The starting design is a 93-residue minibinder whose two helices, joined by a loop, lie along the helices of a bacterial ESAT-6-like protein.

Target sequence: MSYDVIKLDYELADEMVATFQQGVEQLQDTMQEMQQIANMLEEGALLGQGGQAFTEAIRNKLAPALSRLTDKFQELAEDVKAAKQYMMEADRESKAQFGN

Starting binder sequence: DKELEILKYVYNTMERPAKRDDKMLDKSEKLIDKEIKSLEKSSGDDDDEGQKKFIAKLEEFLEKIEDYKDIQEDAIELIKALKKELKKKKKKQ

Co-folded model of the target and the binder:
């Protein structure tokens, strides 16, 4: 992606990066907790068909969705960082107040 | 008996991170909406292909967040259904 044409508010960019990085950490924790739940239910087999359906929903739907969302948070955080860095370099070079 | 305790643990263990994650996801959506509006305001008559692609990426991310919320809700409904079925079993005894 070309970052030289993206104009970001610096404070909004900082807030987005911090929030998205927090999102990565939180979703990774959630993934571990969901895998723990699935392992416990599989070991326990006590819940029958309902427990099996729930465990399959965790492993086949929720966990992959968490993984994809976590990847998107990380990717977007990096994109915002890069766009901000590009804008900071341009501002440093111009020193003029009205570059963009 | 033991099944009920396991189910209570599972539900509580899902609910806490779900609430935490919902707050973060809501904040993320608000920030993304704000950024899209900011980019649209700074878009003059010069249509910037890079800016359009970034907006589309942000909009795709919003869709991913909502898709995840739907999947999370479905999982919670499954655990609720399990709890209801277990209570029926206990009443038959």
């Amino acid at each position: 992606m070309s970052y030289d044409v993206i104009k970001l508010d610096y404070e909004l960019a900082d807030e987005m990066v911090a929030t998205f990085q927090q999102g990565v950490e939180q979703l990774q924790d959630t993934m571990q907790e969901m895998q723990q739940i699935a392992n416990m239910l599989e070991e326990g087999a006590l819940l029958g068909q309902g427990g099996q359906a729930f465990t399959e929903a965790i492993r086949n739907k929720l966990a992959p969705a968490l993984s994809r969302l976590t990847d998107k948070f990380q990717e977007l955080a990096e994109d915002v960082k890069a766009a901000k860095q590009y804008m900071m370099e341009a501002d440093r070079e111009s020193k003029a107040q009205f570059g963009n | 008996d033991k099944e009920l305790e396991i189910l209570k643990y599972v539900y509580n263990t899902m609910e806490r991170p779900a609430k935490r994650d919902d707050k973060m996801l809501d904040k993320s959506e608000k920030l993304i909406d704000k950024e899209i509006k900011s980019l649209e305001k700074s878009s003059g008559d010069d249509d910037d292909e890079g800016q359009k692609k970034f907006i589309a990426k942000l909009e795709e991310f919003l869709e991913k967040i909502e898709d995840y919320k739907d999947i999370q809700e479905d999982a919670i409904e499954l655990i609720k259904a399990l709890k209801k079925e277990l209570k029926k079993k206990k009443k038959k005894q």

The binder's first helix runs from a nonpolar patch around target I37 and F54, past target Q26 and T30, to target L12. Its second helix returns alongside, placing binder F61 and Y68 against a leucine-rich stretch from target L62 to L76. All structures and binding effects here are computed predictions, not experimental observations. Each round mutates the parent sequence, meaning the best binder so far.

## Round 1

If T to N at position 13 and R to T at position 20 are introduced, predicted binding weakens sharply. Binder N13 still rests against target I37. Binder R20, however, makes hydrogen bonds to target T30 and the Q26 backbone, whereas threonine hardly reaches Q26. Losing that long polar side chain is the likelier cause, although the mutations are not tested separately. Neither is kept.

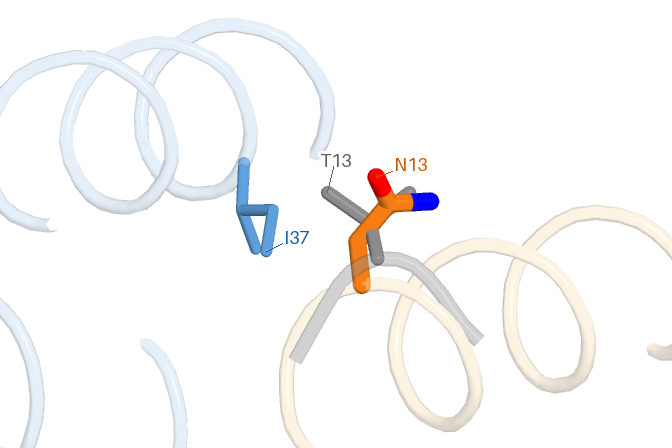
T to N at position 13 beside target I37, with the old side chain gray, the new one orange and target residues blue. Here and below, any dashes link polar atoms that lie close in one sampled model; the description keeps to bonds found in a majority of the models.

## Round 2

If E to K at position 3 and M to V at position 24 are made, binding is predicted to be comparable. Binder K3 keeps target L46 but lets go of L47. The shorter V24 trades target L27 and F73 for T19 and Q22 while staying against G23. Both sites appear to tolerate some variation, and the parent sequence stands.

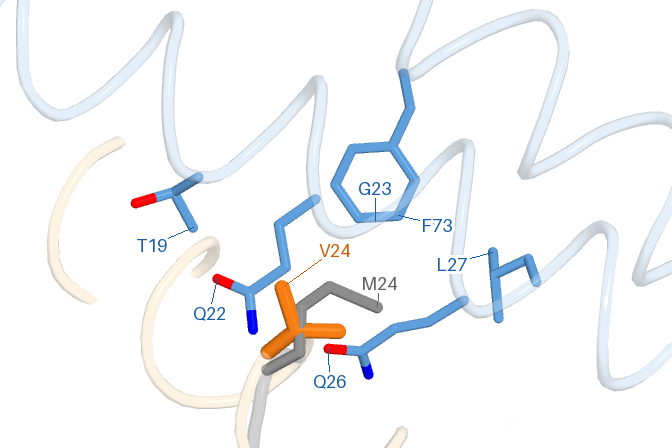
M to V at position 24, with target T19, Q22, G23, L27 and F73.

## Round 3

Changing L to N at position 39 and D to N at position 48 makes predicted binding stronger. Binder L39 only grazes the target, and N39 has no lasting contact. In the loop, D48 brushes target V5, whereas N48 hydrogen-bonds to its backbone. Binder Q51 also gains a hydrogen bond to the backbone of target K7.

Unlike aspartate, asparagine is neutral and can donate a hydrogen bond, which may suit this end of the target. The mutations share the credit, and both enter the parent sequence.

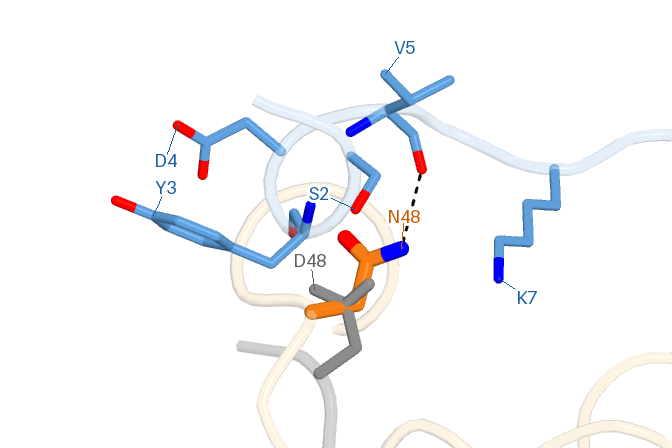
D to N at position 48, with target S2, Y3, D4, V5 and K7.

## Round 4

Should E to I at position 49 and Y to R at position 68 be made, recognition of the target is expected to deteriorate. Position 49 gives up only a faint contact with target D4. Binder R68 retains target A65, L66 and L69 but loses L62. A charged group is probably a poor substitute for an aromatic ring on this nonpolar surface. The pair is discarded.

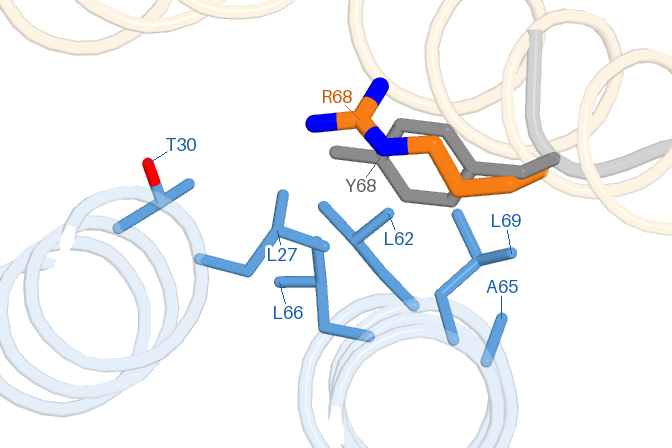
Y to R at position 68, with target L62, A65, L66 and L69.

## Round 5

With F to R at position 61 and Q to Y at position 72, the modelled interaction suffers severely. Binder F61 lies against target L69, K72, F73 and L76. Arginine loses L69 and F73 and brings a positive charge near target K72, although it bonds to that residue's backbone. It also forms a salt bridge with target E75, while binder K57 loses its own.

Binder Y72 settles against target L62, but the new contacts apparently cannot replace the aromatic packing at position 61. The parent sequence is retained.

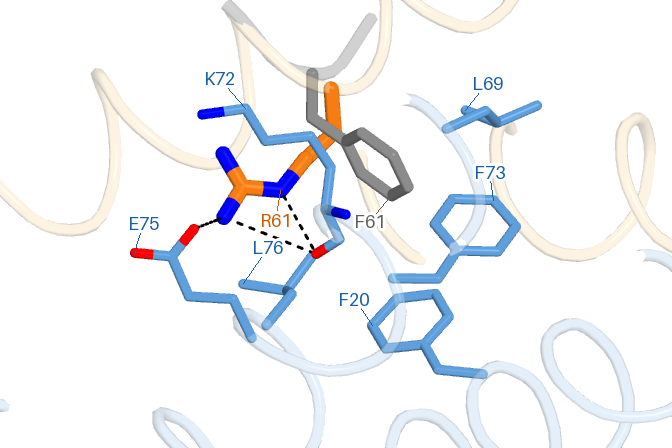
F to R at position 61, with target L69, K72, F73, E75 and L76.

## Round 6

If R to L at position 20 and G to A at position 50 are introduced, predicted binding weakens. Binder A50 gains contact with target D4 and V5. Binder L20 bonds to target Q26 through its own backbone, but its side chain cannot make arginine's hydrogen bonds, and the link to target T30 disappears. As in round 1, losing arginine is a plausible cause. Neither mutation is carried forward.

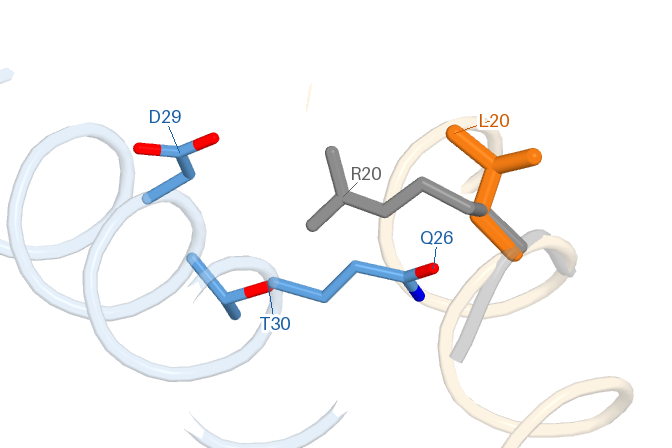
R to L at position 20, with target Q26, D29 and T30.

## Round 7

If Q to F at position 51 and I to T at position 71 are made, binding is predicted to be far poorer. Binder F51 leaves target I6 and the K7 backbone for M87, and the bond from binder N48 to target V5 also goes. Binder T71 still touches target K61 and L62, though with less nonpolar surface. Either the lost backbone bonds or the more polar residue at position 71 could be responsible. Both mutations are dropped.

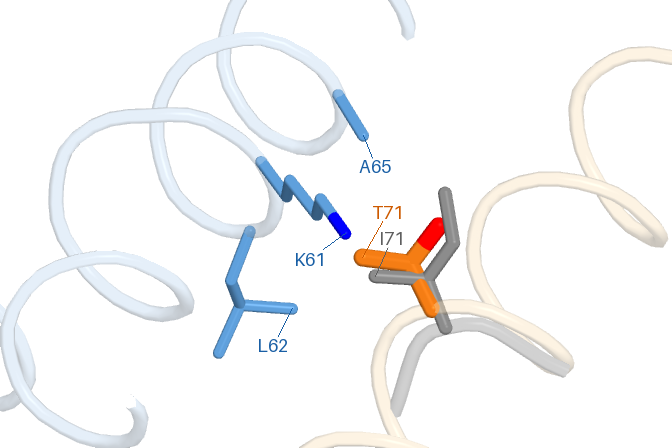
I to T at position 71, with target K61, L62 and A65.

## Round 8

Changing V to I at position 10 and D to N at position 21 makes computed binding much weaker. Binder I10 adds target M40 and L41 to valine's partners, I37 and F54. Binder N21 keeps the hydrogen bond to target T30 but loses Q26 and L27, and neighboring binder R20 loses its bond to the Q26 backbone. Disruption of this polar network may outweigh the extra packing, though crowding by isoleucine is also possible. The parent sequence stays.

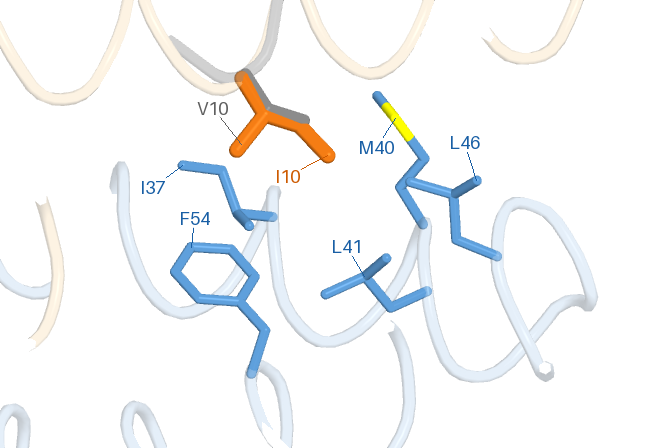
V to I at position 10, with target I37, M40, L41 and F54.

## Round 9

Should E to I at position 3 and L to I at position 78 be made, predicted recognition deteriorates greatly. Binder I3 rests on target L47, and I78 meets target F54 just as leucine does. Farther away, binder D21 loses its hydrogen bond to target Q26. The contacts at the mutated sites do not explain so large a decline. The pair is set aside.

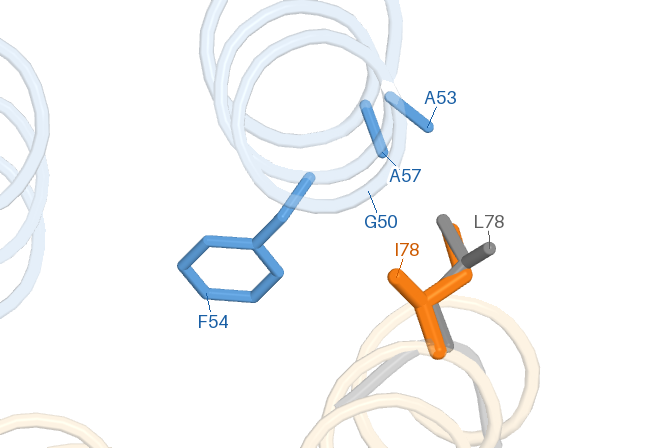
L to I at position 78, with target G50, A53, F54 and A57.

## Round 10

With L to V at position 7 and P to E at position 17, the modelled interaction benefits. Binder V7 gives up target L47 and only skims L41. Where P17 simply touches target T30, E17 hydrogen-bonds to it and lies against M34, despite the nearby negative charge of target E33. Binder M14 gains target I37 and I58, and binder I6 gains target M40.

Proline lacks the backbone hydrogen needed for regular helical bonding, so replacing it may let the first helix seat better. Valine's contribution cannot be separated, and both mutations join the parent sequence.

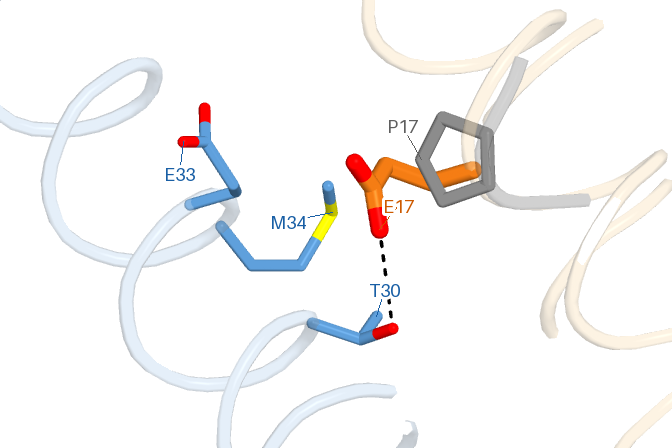
P to E at position 17, with target T30, E33 and M34.

## Round 11

If A to L at position 75 and L to W at position 82 are introduced, predicted binding stays about the same. Binder L75 reaches target F54, A57, I58 and L62, where alanine makes little contact. Binder W82 spreads from target G50 onto L41, G51 and F54 and bonds to the L47 backbone. Meanwhile, binder I6 and M14 lose packing, so gains on one helix may be offset on the other. Neither mutation is adopted.

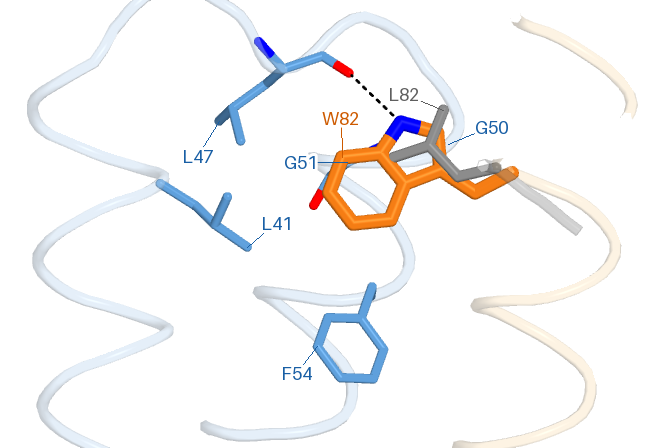
L to W at position 82, with target L41, L47, G50, G51 and F54.

## Round 12

If E to Q at position 35 and F to I at position 61 are made, binding is expected to be far poorer. The variant cannot be placed reliably on the target, so its contacts are unknown. In the parent sequence, E35 touches target L8, while F61 sits among target L69, K72, F73 and L76. Together with round 5, this suggests a need for the aromatic ring, although neither round isolates it. The parent sequence is kept.

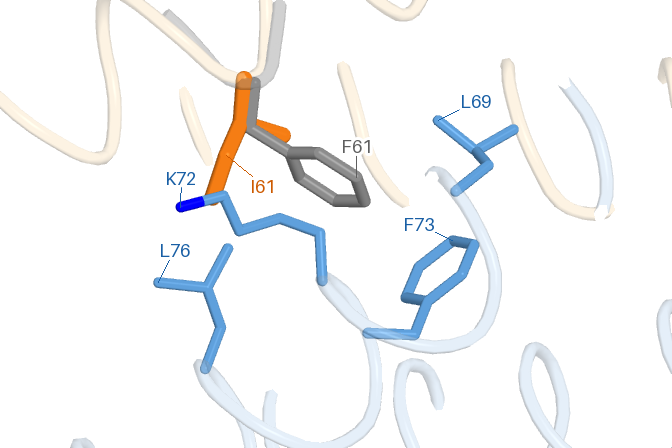
F to I at position 61, overlaid on the parent sequence's pose, with target L69, K72, F73 and L76.

## Round 13

Changing N to S at position 48 and L to W at position 82 leaves predicted binding essentially no different. Binder N48 has no persistent contact in the current parent sequence, whereas S48 touches target V5 and bonds to its backbone. Binder W82 again adds target L41, G51 and F54, and again binder I6 and M14 lose some contacts. Tryptophan seems to redistribute the packing without improving it, and the pair is not kept.

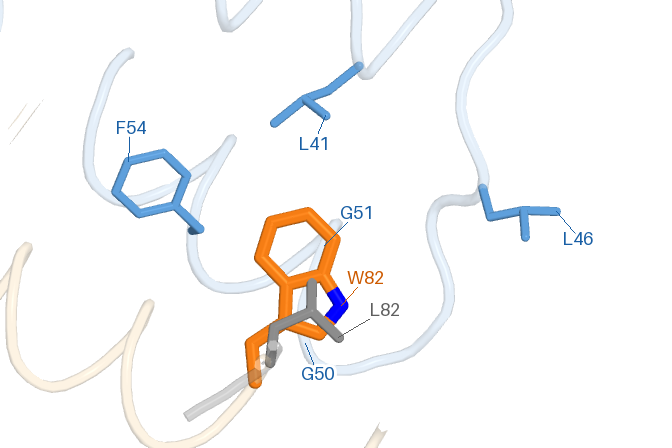
L to W at position 82, with target L41, L46, G50, G51 and F54.

## Round 14

Should S to A at position 28 and K to A at position 92 be made, predicted recognition continues largely unaltered. Binder A28 fits against target F20 and F73 as serine does, suggesting that the hydroxyl is dispensable. Position 92 has no stable contact with either side chain. The parent sequence remains in place.

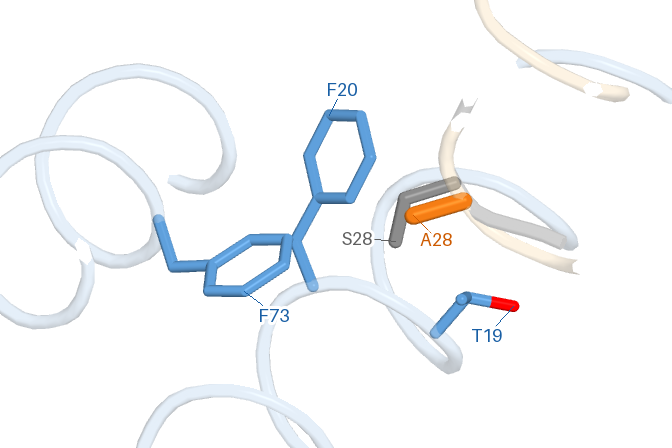
S to A at position 28, with target T19, F20 and F73.

## Round 15

With E to T at position 17 and K to F at position 64, the computed interaction is practically unaffected. Binder T17 keeps target M34 but loses both the T30 hydrogen bond and the unfavorable charge pairing with E33, which now forms a salt bridge with binder R20. Binder F64 covers target A65, R68, L69 and K72, where lysine merely brushes L69.

The result fits the idea that removing proline matters more than installing glutamate, though F64 could be masking a loss. Neither mutation is retained.

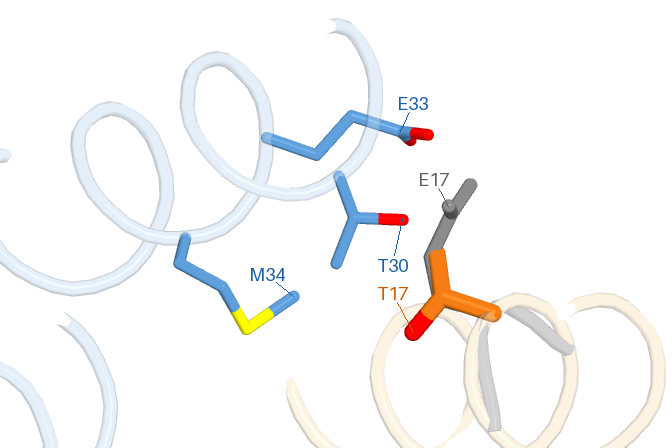
E to T at position 17, with target T30, E33 and M34.

## Round 16

If K to I at position 64 and L to W at position 78 are introduced, predicted binding stays about level. Binder I64 rests against target L69 and K72, and W78 adds target A57 to A53 and F54. Binder M14, E17 and M24 each lose some packing, so extra bulk on the second helix may again come at the expense of the first. The parent sequence is unchanged.

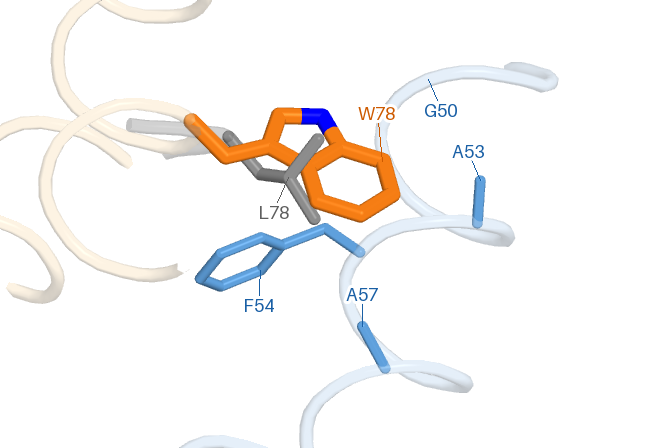
L to W at position 78, with target G50, A53, F54 and A57.

## Round 17

If N to Y at position 39 and I to L at position 71 are made, binding is expected to be comparable. Neither residue at position 39 holds on to the target. Binder L71 keeps target K61 but loses L62, and binder I6 loses target M40. These small losses appear tolerable, but the mutations are not taken forward.

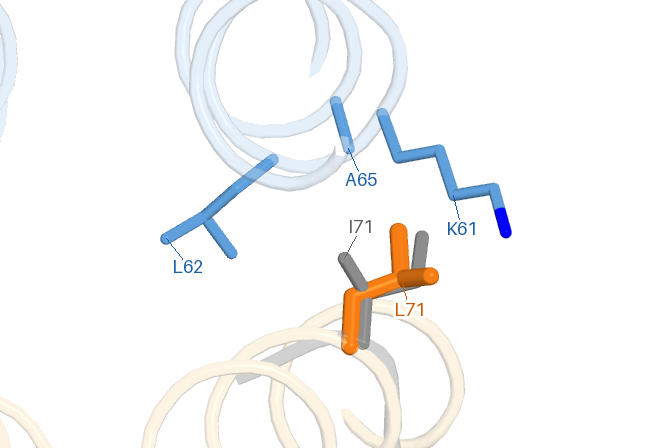
I to L at position 71, with target K61, L62 and A65.

## Round 18

Changing I to S at position 6 and K to N at position 57 makes little difference to predicted binding. Binder S6 scarcely reaches isoleucine's partners, target M40 and A45, and N57 loses the salt bridges to target E75 and D79. Binder E60 gains a salt bridge to target K72, and binder F61 gains target F20. These gains may compensate, or the lost contacts may contribute little. The parent sequence stands.

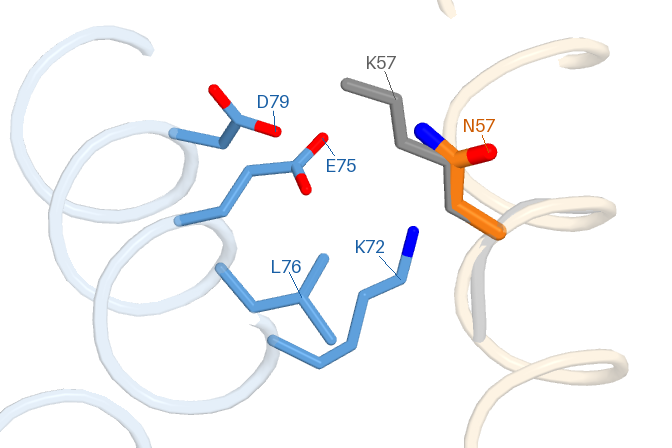
K to N at position 57, with target K72, E75, L76 and D79.

## The resulting design

The best design overall comes from round 10 and carries L to V at position 7, P to E at position 17, L to N at position 39 and D to N at position 48. It is predicted to bind better than the starting design, with a confidently modelled interface.

Final binder sequence: DKELEIVKYVYNTMEREAKRDDKMLDKSEKLIDKEIKSNEKSSGDDDNEGQKKFIAKLEEFLEKIEDYKDIQEDAIELIKALKKELKKKKKKQ

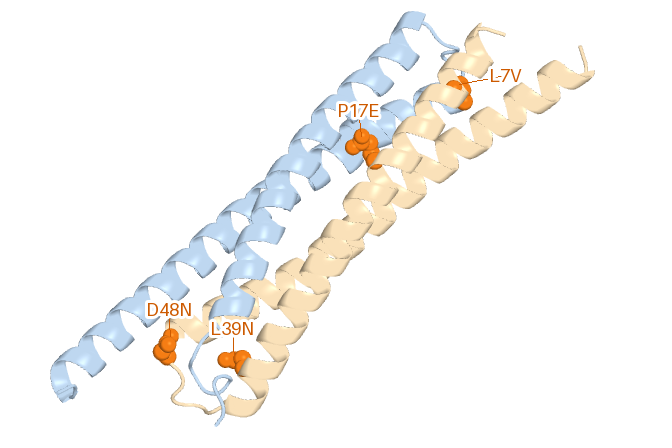
The final complex, with the target pale blue, the binder pale orange and side chains that differ from the start as orange spheres.

The predictions favor a binder with nonpolar packing around a small polar network. On the second helix, aromatic F61 and Y68 suit the target surface from L62 to L76, supported by an aliphatic residue at position 71. Binder V10, M14, L78 and I79 cover the patch around target I37 and F54, while a small residue at position 28 fits against target F20 and F73. The polar network appears best served by binder R20 and D21, which hydrogen-bond to target Q26 and T30.

The predictions also favor a residue other than proline at binder position 17, a neutral polar one at 48 and glutamine at 51. They argue against replacing R20, D21 or F61, or putting arginine at 68, and show no net gain from added nonpolar bulk at positions 64, 75, 78 or 82. Because the mutations come in pairs, each preference is an inference, but together they favor preserving the aromatic packing and polar network over simply adding contacts.